# Tuning a nanobody against a Caudoviricetes DUF7273 domain-containing protein

The target is a DUF7273 domain-containing protein from Caudoviricetes.

Target sequence: MYSHHLIADQSDHDLRDDMARELMTVNELLKDEGRTMSALQARQAAQAVITGEISLDRGNEILCALENRLGG

Starting nanobody, numbered sequentially along the chain: EVQLLESGGGEVQPGGSLRLSCAASGFTFSRYAMSWYRQAPGKQREWVSTILISGSTLYAESVKGRFTISRDNAKNTLYLQMSSLRAEDTAVYYCATLLYSGDDDGSKPTTYWGQGTLVTVKP

In silico complex, binder last:
């Protein structure tokens, strides 16, 4: 039952890859602004999204929060 | 003063289409990522779609290929075009954004929600 949750279908993998890619884009931008702690959060979230450690809902919250921090 | 106001909900037959709108005010709309969420009766609210500041879009698996998120920064309006609607899409739909109340120093943002618009897809 629980192992079934860990094996996502191909489209779920594609969506997780897309979100992780966006988080890594935000990571690079935060590093460029000198926001090292926020950049680390983006990288950690990208890895957690890819592995399924966090849900897409939680990944989206982190992505939006970190993107909204840019320039501020 | 932050306000998000959803509209466009209603009753529709399976396979139908609706376009939701979210009018935003009280913040600089173009500087913030915007999301749609939905909540069916008796269920937890779930993420549907996000449009980023860059213009990139993300969709939950359950709506990919059927829903399209977009925004018009000149009108401070977020949209969700829904197509091929199914009974399981019945929910109250909310637009949302995350705003910081202060400078960036580890503080957490506040999520602002609209009041929602009901979409009912007849069985």
């Amino acid at each position: 039952m629980y192992s079934h949750h860990l094996i996502a279908d191909q489209s779920d993998h594609d969506l997780r890859d897309d979100m992780a890619r966006e988080l890594m884009t935000v990571n690079e931008l935060l590093k460029d602004e000198g926001r090292t702690m926020s950049a680390l959060q983006a990288r950690q979230a990208a890895q957690a999204v890819i592995t399924g450690e966090i849900s897409l809902d939680r990944g989206n919250e982190i992505l939006c929060a970190l993107e909204n921090r840019l320039g501020g | 003063e932050v306000q998000l106001l959803e509209s466009g909900g209603g009753e529709v037959q399976p396979g139908g289409s609706l376009r939701l709108s979210c009018a935003a005010s009280g913040f600089t709309f173009s500087r913030y990522a915007m999301s749609w969420y939905r909540q069916a009766p008796g269920k937890q609210r779930e993420w549907v779609s996000t449009i980023l500041i860059s213009g990139s879009t993300l969709y939950a698996e359950s709506v990919k290929g059927r829903f399209t998120i977009s925004r018009d920064n000149a009108k401070n309006t977020l949209y969700l075009q829904m197509s091929s609607l199914r009974a399981e899409d019945t929910a109250v739909y909310y637009c949302a954004t995350l705003l910081y109340s202060g400078d960036d120093d580890g503080s957490k943002p506040t999520t602002y929600w609209g009041q929602g618009t009901l979409v009912t897809v007849k069985p």

All structures and outcomes here are computed predictions, untested by experiment.

## Mutant 1

What is modeled here is serine 35 to aspartate with leucine 52 to arginine on the binder, and the pair appears to impair binding severely. In the starting design, our first template, Ser35 hydrogen-bonds to target Asn60, while Leu52 rests against target Glu22, Leu63 and Glu67. The mutant cannot be placed reliably on the target, so there are no new contacts to explain the loss. The template stays.

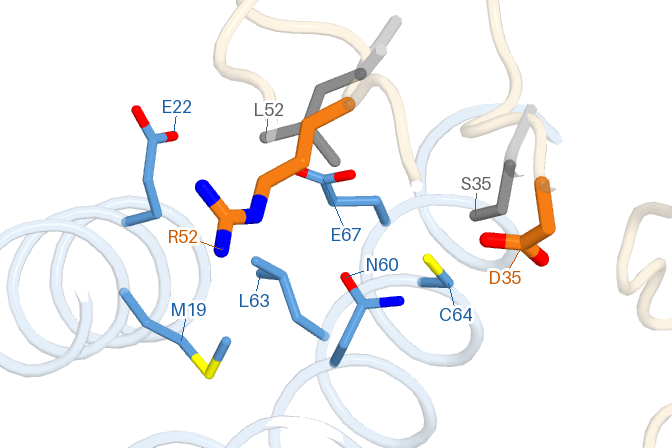
Leucine 52 to arginine and serine 35 to aspartate, with old side chains gray, new ones orange and target residues, including Glu22, Asn60 and Leu63, blue. These views use one predicted model apiece and draw its polar contacts as dashes; a bond that most other predictions lack is treated as absent in the text.

## Mutant 2

Here is the call for leucine 58 to phenylalanine with tyrosine 100 to aspartate: predicted binding is up. In CDR2, Leu58 touches target Asp18 and Met19, and the larger ring also reaches Leu15, Glu22 and Leu63. In CDR3, Asp100 trades tyrosine's packing against target Ala65 and Arg69 for a salt bridge to that arginine. Fuller packing and charge pairing may both help. This becomes the template.

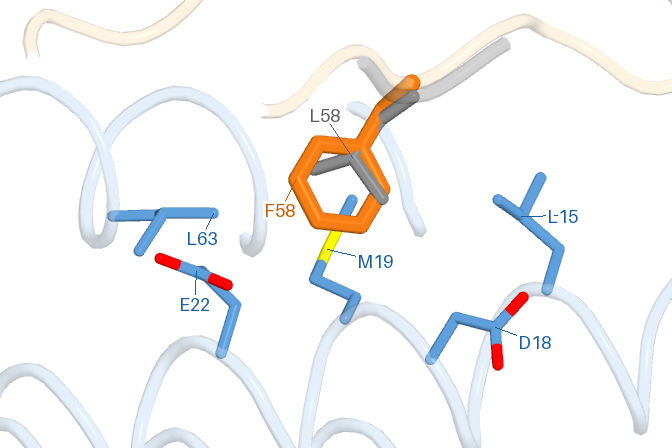
Leucine 58 to phenylalanine among target Leu15, Asp18, Met19, Glu22 and Leu63.

## Mutant 3

Combining leucine 52 to isoleucine with serine 54 to leucine seems to diminish predicted affinity sharply. Ile52 keeps leucine's partners, and Leu54 retains the backbone hydrogen bond to target Glu67 while adding packing against that residue and Leu29. The contacts do not explain the drop, a reminder that touching more of the target guarantees nothing. Neither substitution is kept.

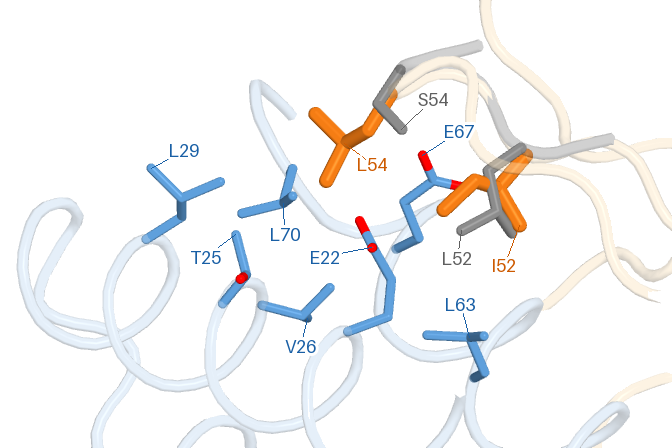
Leucine 52 to isoleucine and serine 54 to leucine, with target Glu22, Leu29, Leu63 and Glu67.

## Mutant 4

Think of isoleucine 53 to arginine with lysine 108 to proline as an upgrade to predicted binding. Arg53 preserves isoleucine's packing and backbone hydrogen bond with target Glu67, and adds hydrogen bonds to the backbone of Glu67 and Leu70. Arginine's long, hydrogen-donating side chain suits the carbonyls near a helix end. Binder position 108 makes no lasting contact either way, so Arg53 is the likelier contributor. Both join the template.

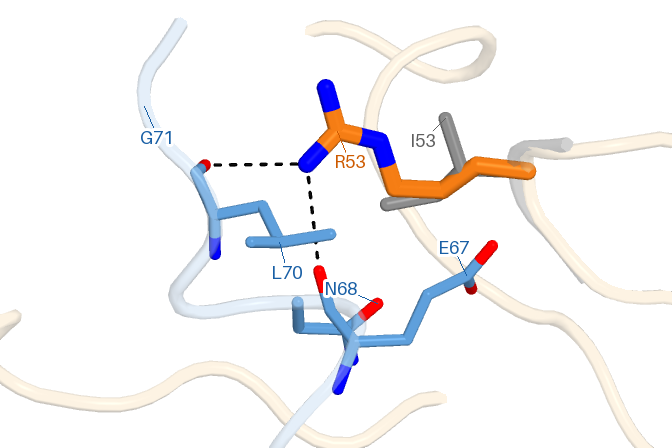
Isoleucine 53 to arginine beside target Glu67, Asn68, Leu70 and Gly71.

## Mutant 5

With phenylalanine 58 to leucine and aspartate 100 to tyrosine on the binder, computed affinity decreases relative to the template. Of the ring's broad patch, Leu58 holds only target Asp18. Tyr100 lies against target Ala65 and Arg69 but cannot form the salt bridge. This reversal agrees with mutant 2 without separating the two positions, and the template stands.

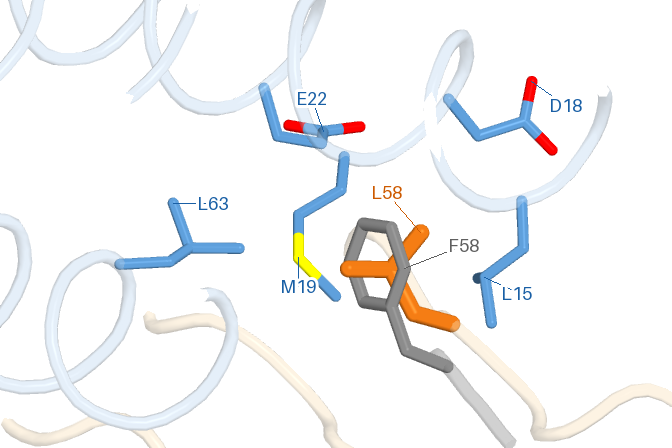
Phenylalanine 58 to leucine among target Leu15, Asp18, Met19, Glu22 and Leu63.

## Mutant 6

This time we model phenylalanine 58 to leucine with proline 109 to leucine, and the pair appears to impair binding. Leu58 loses target Leu15 and Leu63, while binder position 109 goes from grazing target Ala65 to grazing Arg58. The salt bridge from binder Asp100 also disappears. Two losses with Leu58 suggest that the ring matters, though neither isolates it. The template is unchanged.

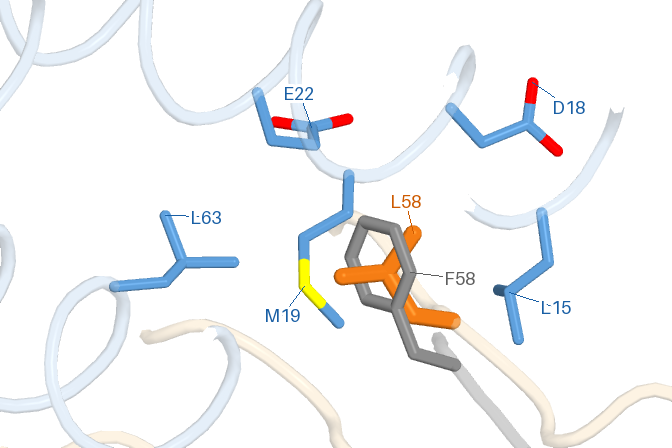
Phenylalanine 58 to leucine, shown with target Leu15, Asp18, Met19, Glu22 and Leu63.

## Mutant 7

Arginine 53 to leucine seems to diminish modeled affinity greatly. Leu53 still lies against target Glu67 and bonds to it through its own backbone, but a hydrocarbon side chain cannot donate hydrogen bonds to the target backbone at Glu67 and Leu70. This lone substitution isolates the value of Arg53, which probably lies in those polar contacts. The template keeps arginine.

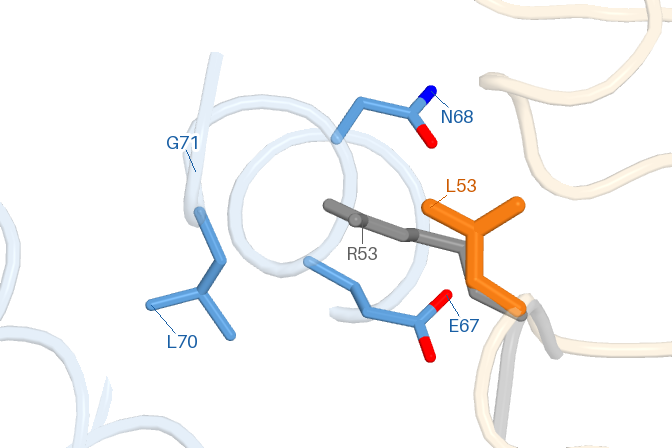
Arginine 53 to leucine beside target Glu67, Asn68, Leu70 and Gly71.

## Mutant 8

For leucine 98 to phenylalanine, the call is that predicted binding is up. In the template, Leu98 offers only a backbone hydrogen bond to target Asn68. Phe98 keeps it and spreads its ring over target Glu61, Cys64 and Ala65. The small cysteine and alanine side chains plausibly leave room for a flat aromatic group on this helix face. Phe98 is carried forward.

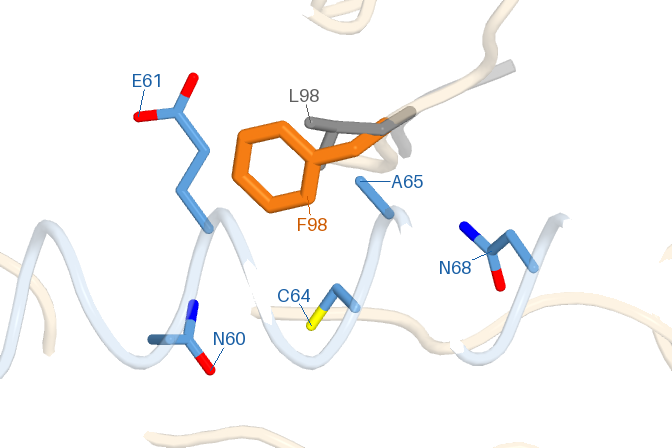
Leucine 98 to phenylalanine, with target Glu61, Cys64, Ala65 and Asn68.

## Mutant 9

Think of leucine 52 to valine with phenylalanine 58 to arginine as a major downgrade to expected binding. The shorter Val52 loses target Glu22 and Leu63. Arg58 forms salt bridges with target Glu22 and Glu67 but gives up Leu15, Asp18 and Met19. Binder Arg53 and Ser54 also lose their backbone bonds to target Glu67. The new charge pairs apparently cannot repay this disruption of CDR2, and the template stays.

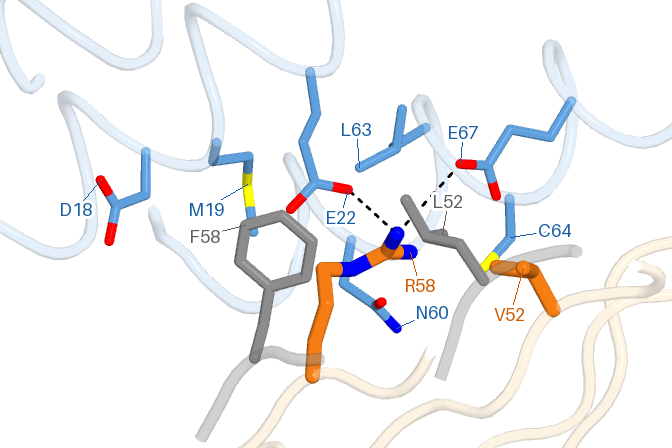
Phenylalanine 58 to arginine and leucine 52 to valine, with target Asp18, Met19, Glu22, Leu63 and Glu67.

## Mutant 10

With tyrosine 32 to asparagine, leucine 52 to valine and serine 54 to aspartate on the binder, computed affinity falls far below the template's. Asn32 adds a hydrogen bond to the existing packing against target Asn68. However, Val52 loses target Glu22, and Asp54 brings a negative charge near that same glutamate while dropping the backbone bond to Glu67. Repulsion and thinner packing are plausible causes. All three substitutions are discarded.

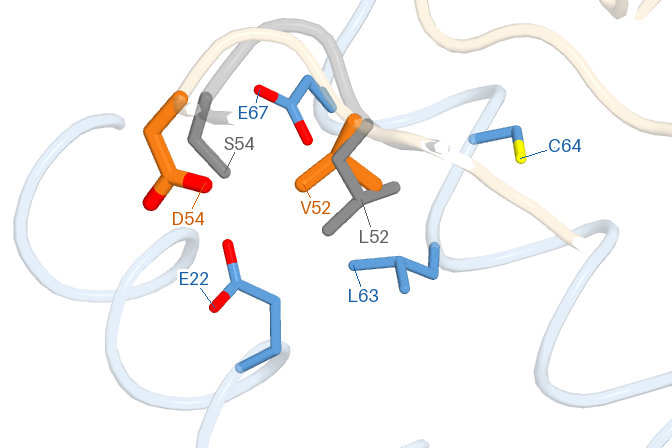
Leucine 52 to valine and serine 54 to aspartate near target Glu22, Leu63 and Glu67.

## Mutant 11

What is modeled in this case is tyrosine 32 to asparagine, serine 56 to arginine and serine 107 to aspartate, and the set appears to enhance binding. Ser56 only brushes target Glu22, whereas Arg56 is long enough to form salt bridges with both Asp18 and Glu22. Asn32 again adds a hydrogen bond to target Asn68, and Asp107 turns a glancing contact with target Arg69 into a backbone hydrogen bond. Nearby, binder Asp105 engages target Arg35, Thr36 and Met37. The credit cannot be divided, and all three enter the template.

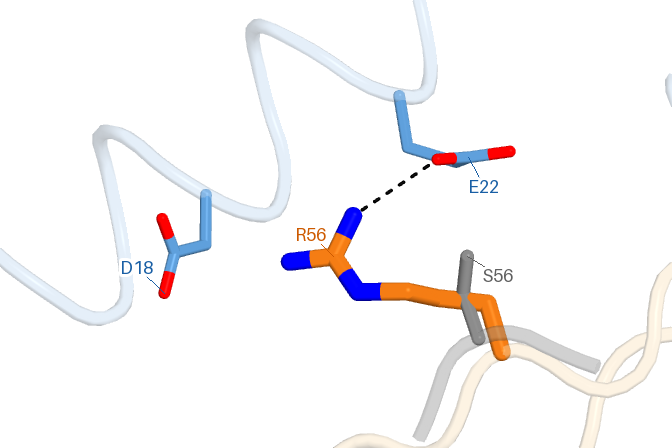
Serine 56 to arginine beside target Asp18 and Glu22.

## Mutant 12

Here is the call for asparagine 32 to tyrosine with arginine 56 to serine: predicted binding is down. Tyr32 still touches target Asn68 but loses the hydrogen bond, and Ser56 gives up the salt bridges. Binder Asp107, though unchanged, loses its bond to target Arg69. At least one of Asn32 and Arg56 therefore seems useful, and the template retains both.

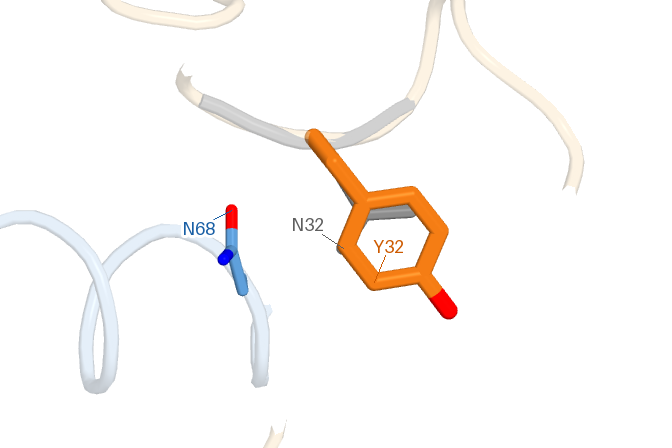
Asparagine 32 to tyrosine beside target Asn68.

## Mutant 13

Together, asparagine 32 to threonine, alanine 33 to tyrosine and aspartate 100 to glutamine seem to diminish predicted affinity drastically. In the template, Asn32 and the Ala33 backbone bond to target Asn68, Ala33 sits against target Cys64, and Asp100 pairs with target Arg69. No trustworthy bound arrangement emerges for the mutant. Tyrosine may be too bulky for alanine's place, but that is conjecture. The template stands.

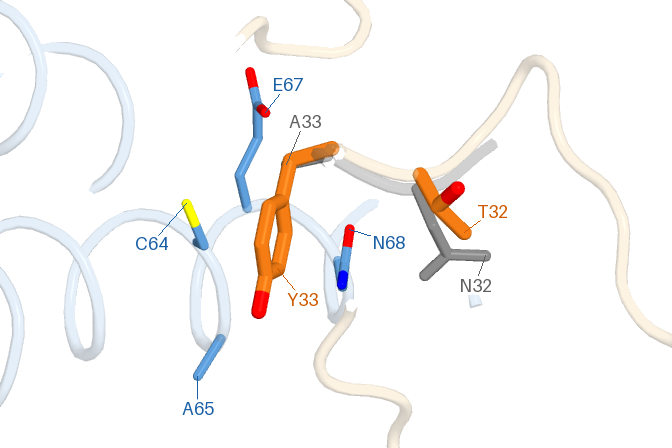
Alanine 33 to tyrosine and asparagine 32 to threonine, with target Cys64, Ala65, Glu67 and Asn68.

## Mutant 14

Think of arginine 31 to lysine, aspartate 100 to serine and proline 108 to glutamate as roughly neutral for predicted binding. Binder position 31 only skims the target either way. Ser100 loses the salt bridge to target Arg69, while Glu108 gains one with target Arg58 but approaches the like-charged target Glu61. These effects may cancel. The template is retained.

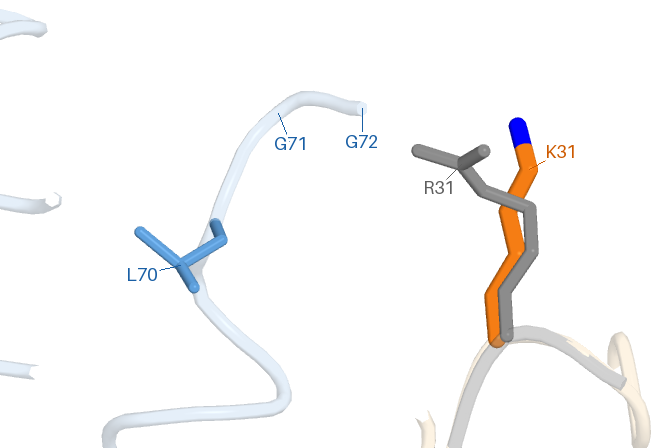
Arginine 31 to lysine near target Leu70, Gly71 and Gly72.

## Mutant 15

With threonine 50 to tryptophan and aspartate 100 to tryptophan on the binder, computed affinity decreases steeply relative to the template. Trp50 replaces a hydrogen bond to target Asn60 with packing against Asn60, Leu63 and Cys64. Trp100 exchanges its salt bridge for packing against target Ala65, Asn68 and Arg69 and a bond to the Ala65 backbone. Binder Ser35 and Trp47 lose hydrogen bonds to target Asn60 and Asp57, respectively, suggesting that added bulk disturbs a polar network. Neither tryptophan is kept.

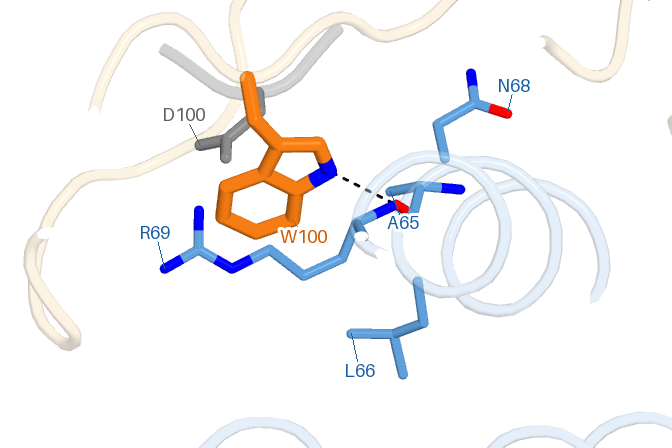
Aspartate 100 to tryptophan, with target Ala65, Leu66, Asn68 and Arg69.

## Mutant 16

Here we model threonine 50 to valine, serine 54 to tyrosine and phenylalanine 98 to tyrosine, and the set appears to impair binding heavily. Val50 resembles threonine in shape but lacks the hydroxyl that bonds to target Asn60. Tyr54 loses the backbone bond to target Glu67. Tyr98 keeps only target Ala65, losing Glu61, Cys64 and the bond to Asn68. Any of these could be responsible, and the template stays.

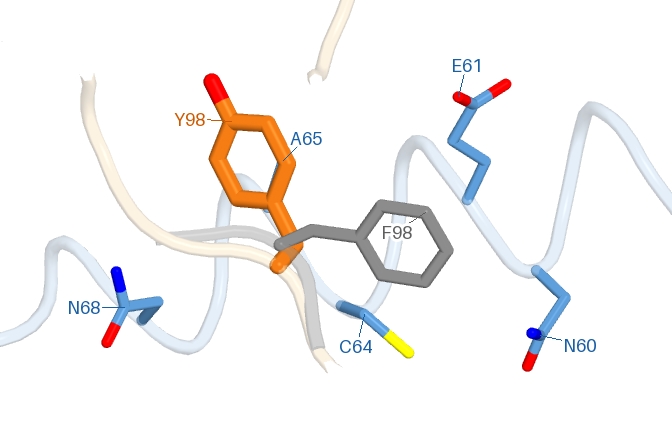
Phenylalanine 98 to tyrosine, with target Glu61, Cys64, Ala65 and Asn68.

## What this target wants

The best design is mutant 11, predicted to bind far better than the starting nanobody. Its substitutions give it Asn32, Arg53, Arg56, Phe58, Phe98, Asp100, Asp107 and Pro108.

Final sequence: EVQLLESGGGEVQPGGSLRLSCAASGFTFSRNAMSWYRQAPGKQREWVSTILRSGRTFYAESVKGRFTISRDNAKNTLYLQMSSLRAEDTAVYYCATFLDSGDDDGDPPTTYWGQGTLVTVKP

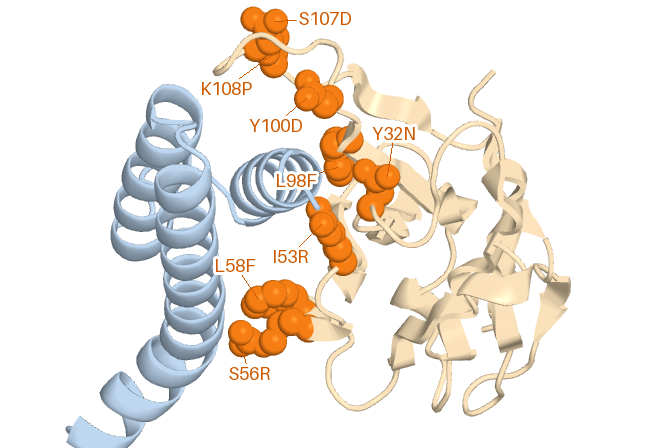
The final complex, with the target pale blue, the binder pale orange and side chains that differ from the start as orange spheres.

The predictions most directly favor arginine at binder position 53, donating hydrogen bonds to the target backbone around Leu70, and phenylalanine at 98, covering target Glu61, Cys64 and Ala65. Single substitutions support both.

Combined substitutions point to phenylalanine at binder position 58, spanning target Met19 and Leu63, with leucine at 52 alongside. They also favor complementary polar groups: Arg56 facing target Asp18 and Glu22, Asn32 bonding to target Asn68 and, less decisively, Asp100 facing target Arg69. Binder Ser35, Tyr37, Trp47 and Thr50 supply hydrogen bonds to target Asn60 that appear worth preserving, and Asp105 holds the target segment from Arg35 to Ser38.

The predictions disfavor leucine at binder position 53. With less certainty, because other substitutions accompany them, they also advise against replacing Leu52 or Ser54, enlarging Ala33, charging Ser35, removing the Thr50 hydroxyl or adding one to Phe98. Overall, they favor well-fitted aromatic rings and matched charges around an undisturbed hydrogen-bonded center.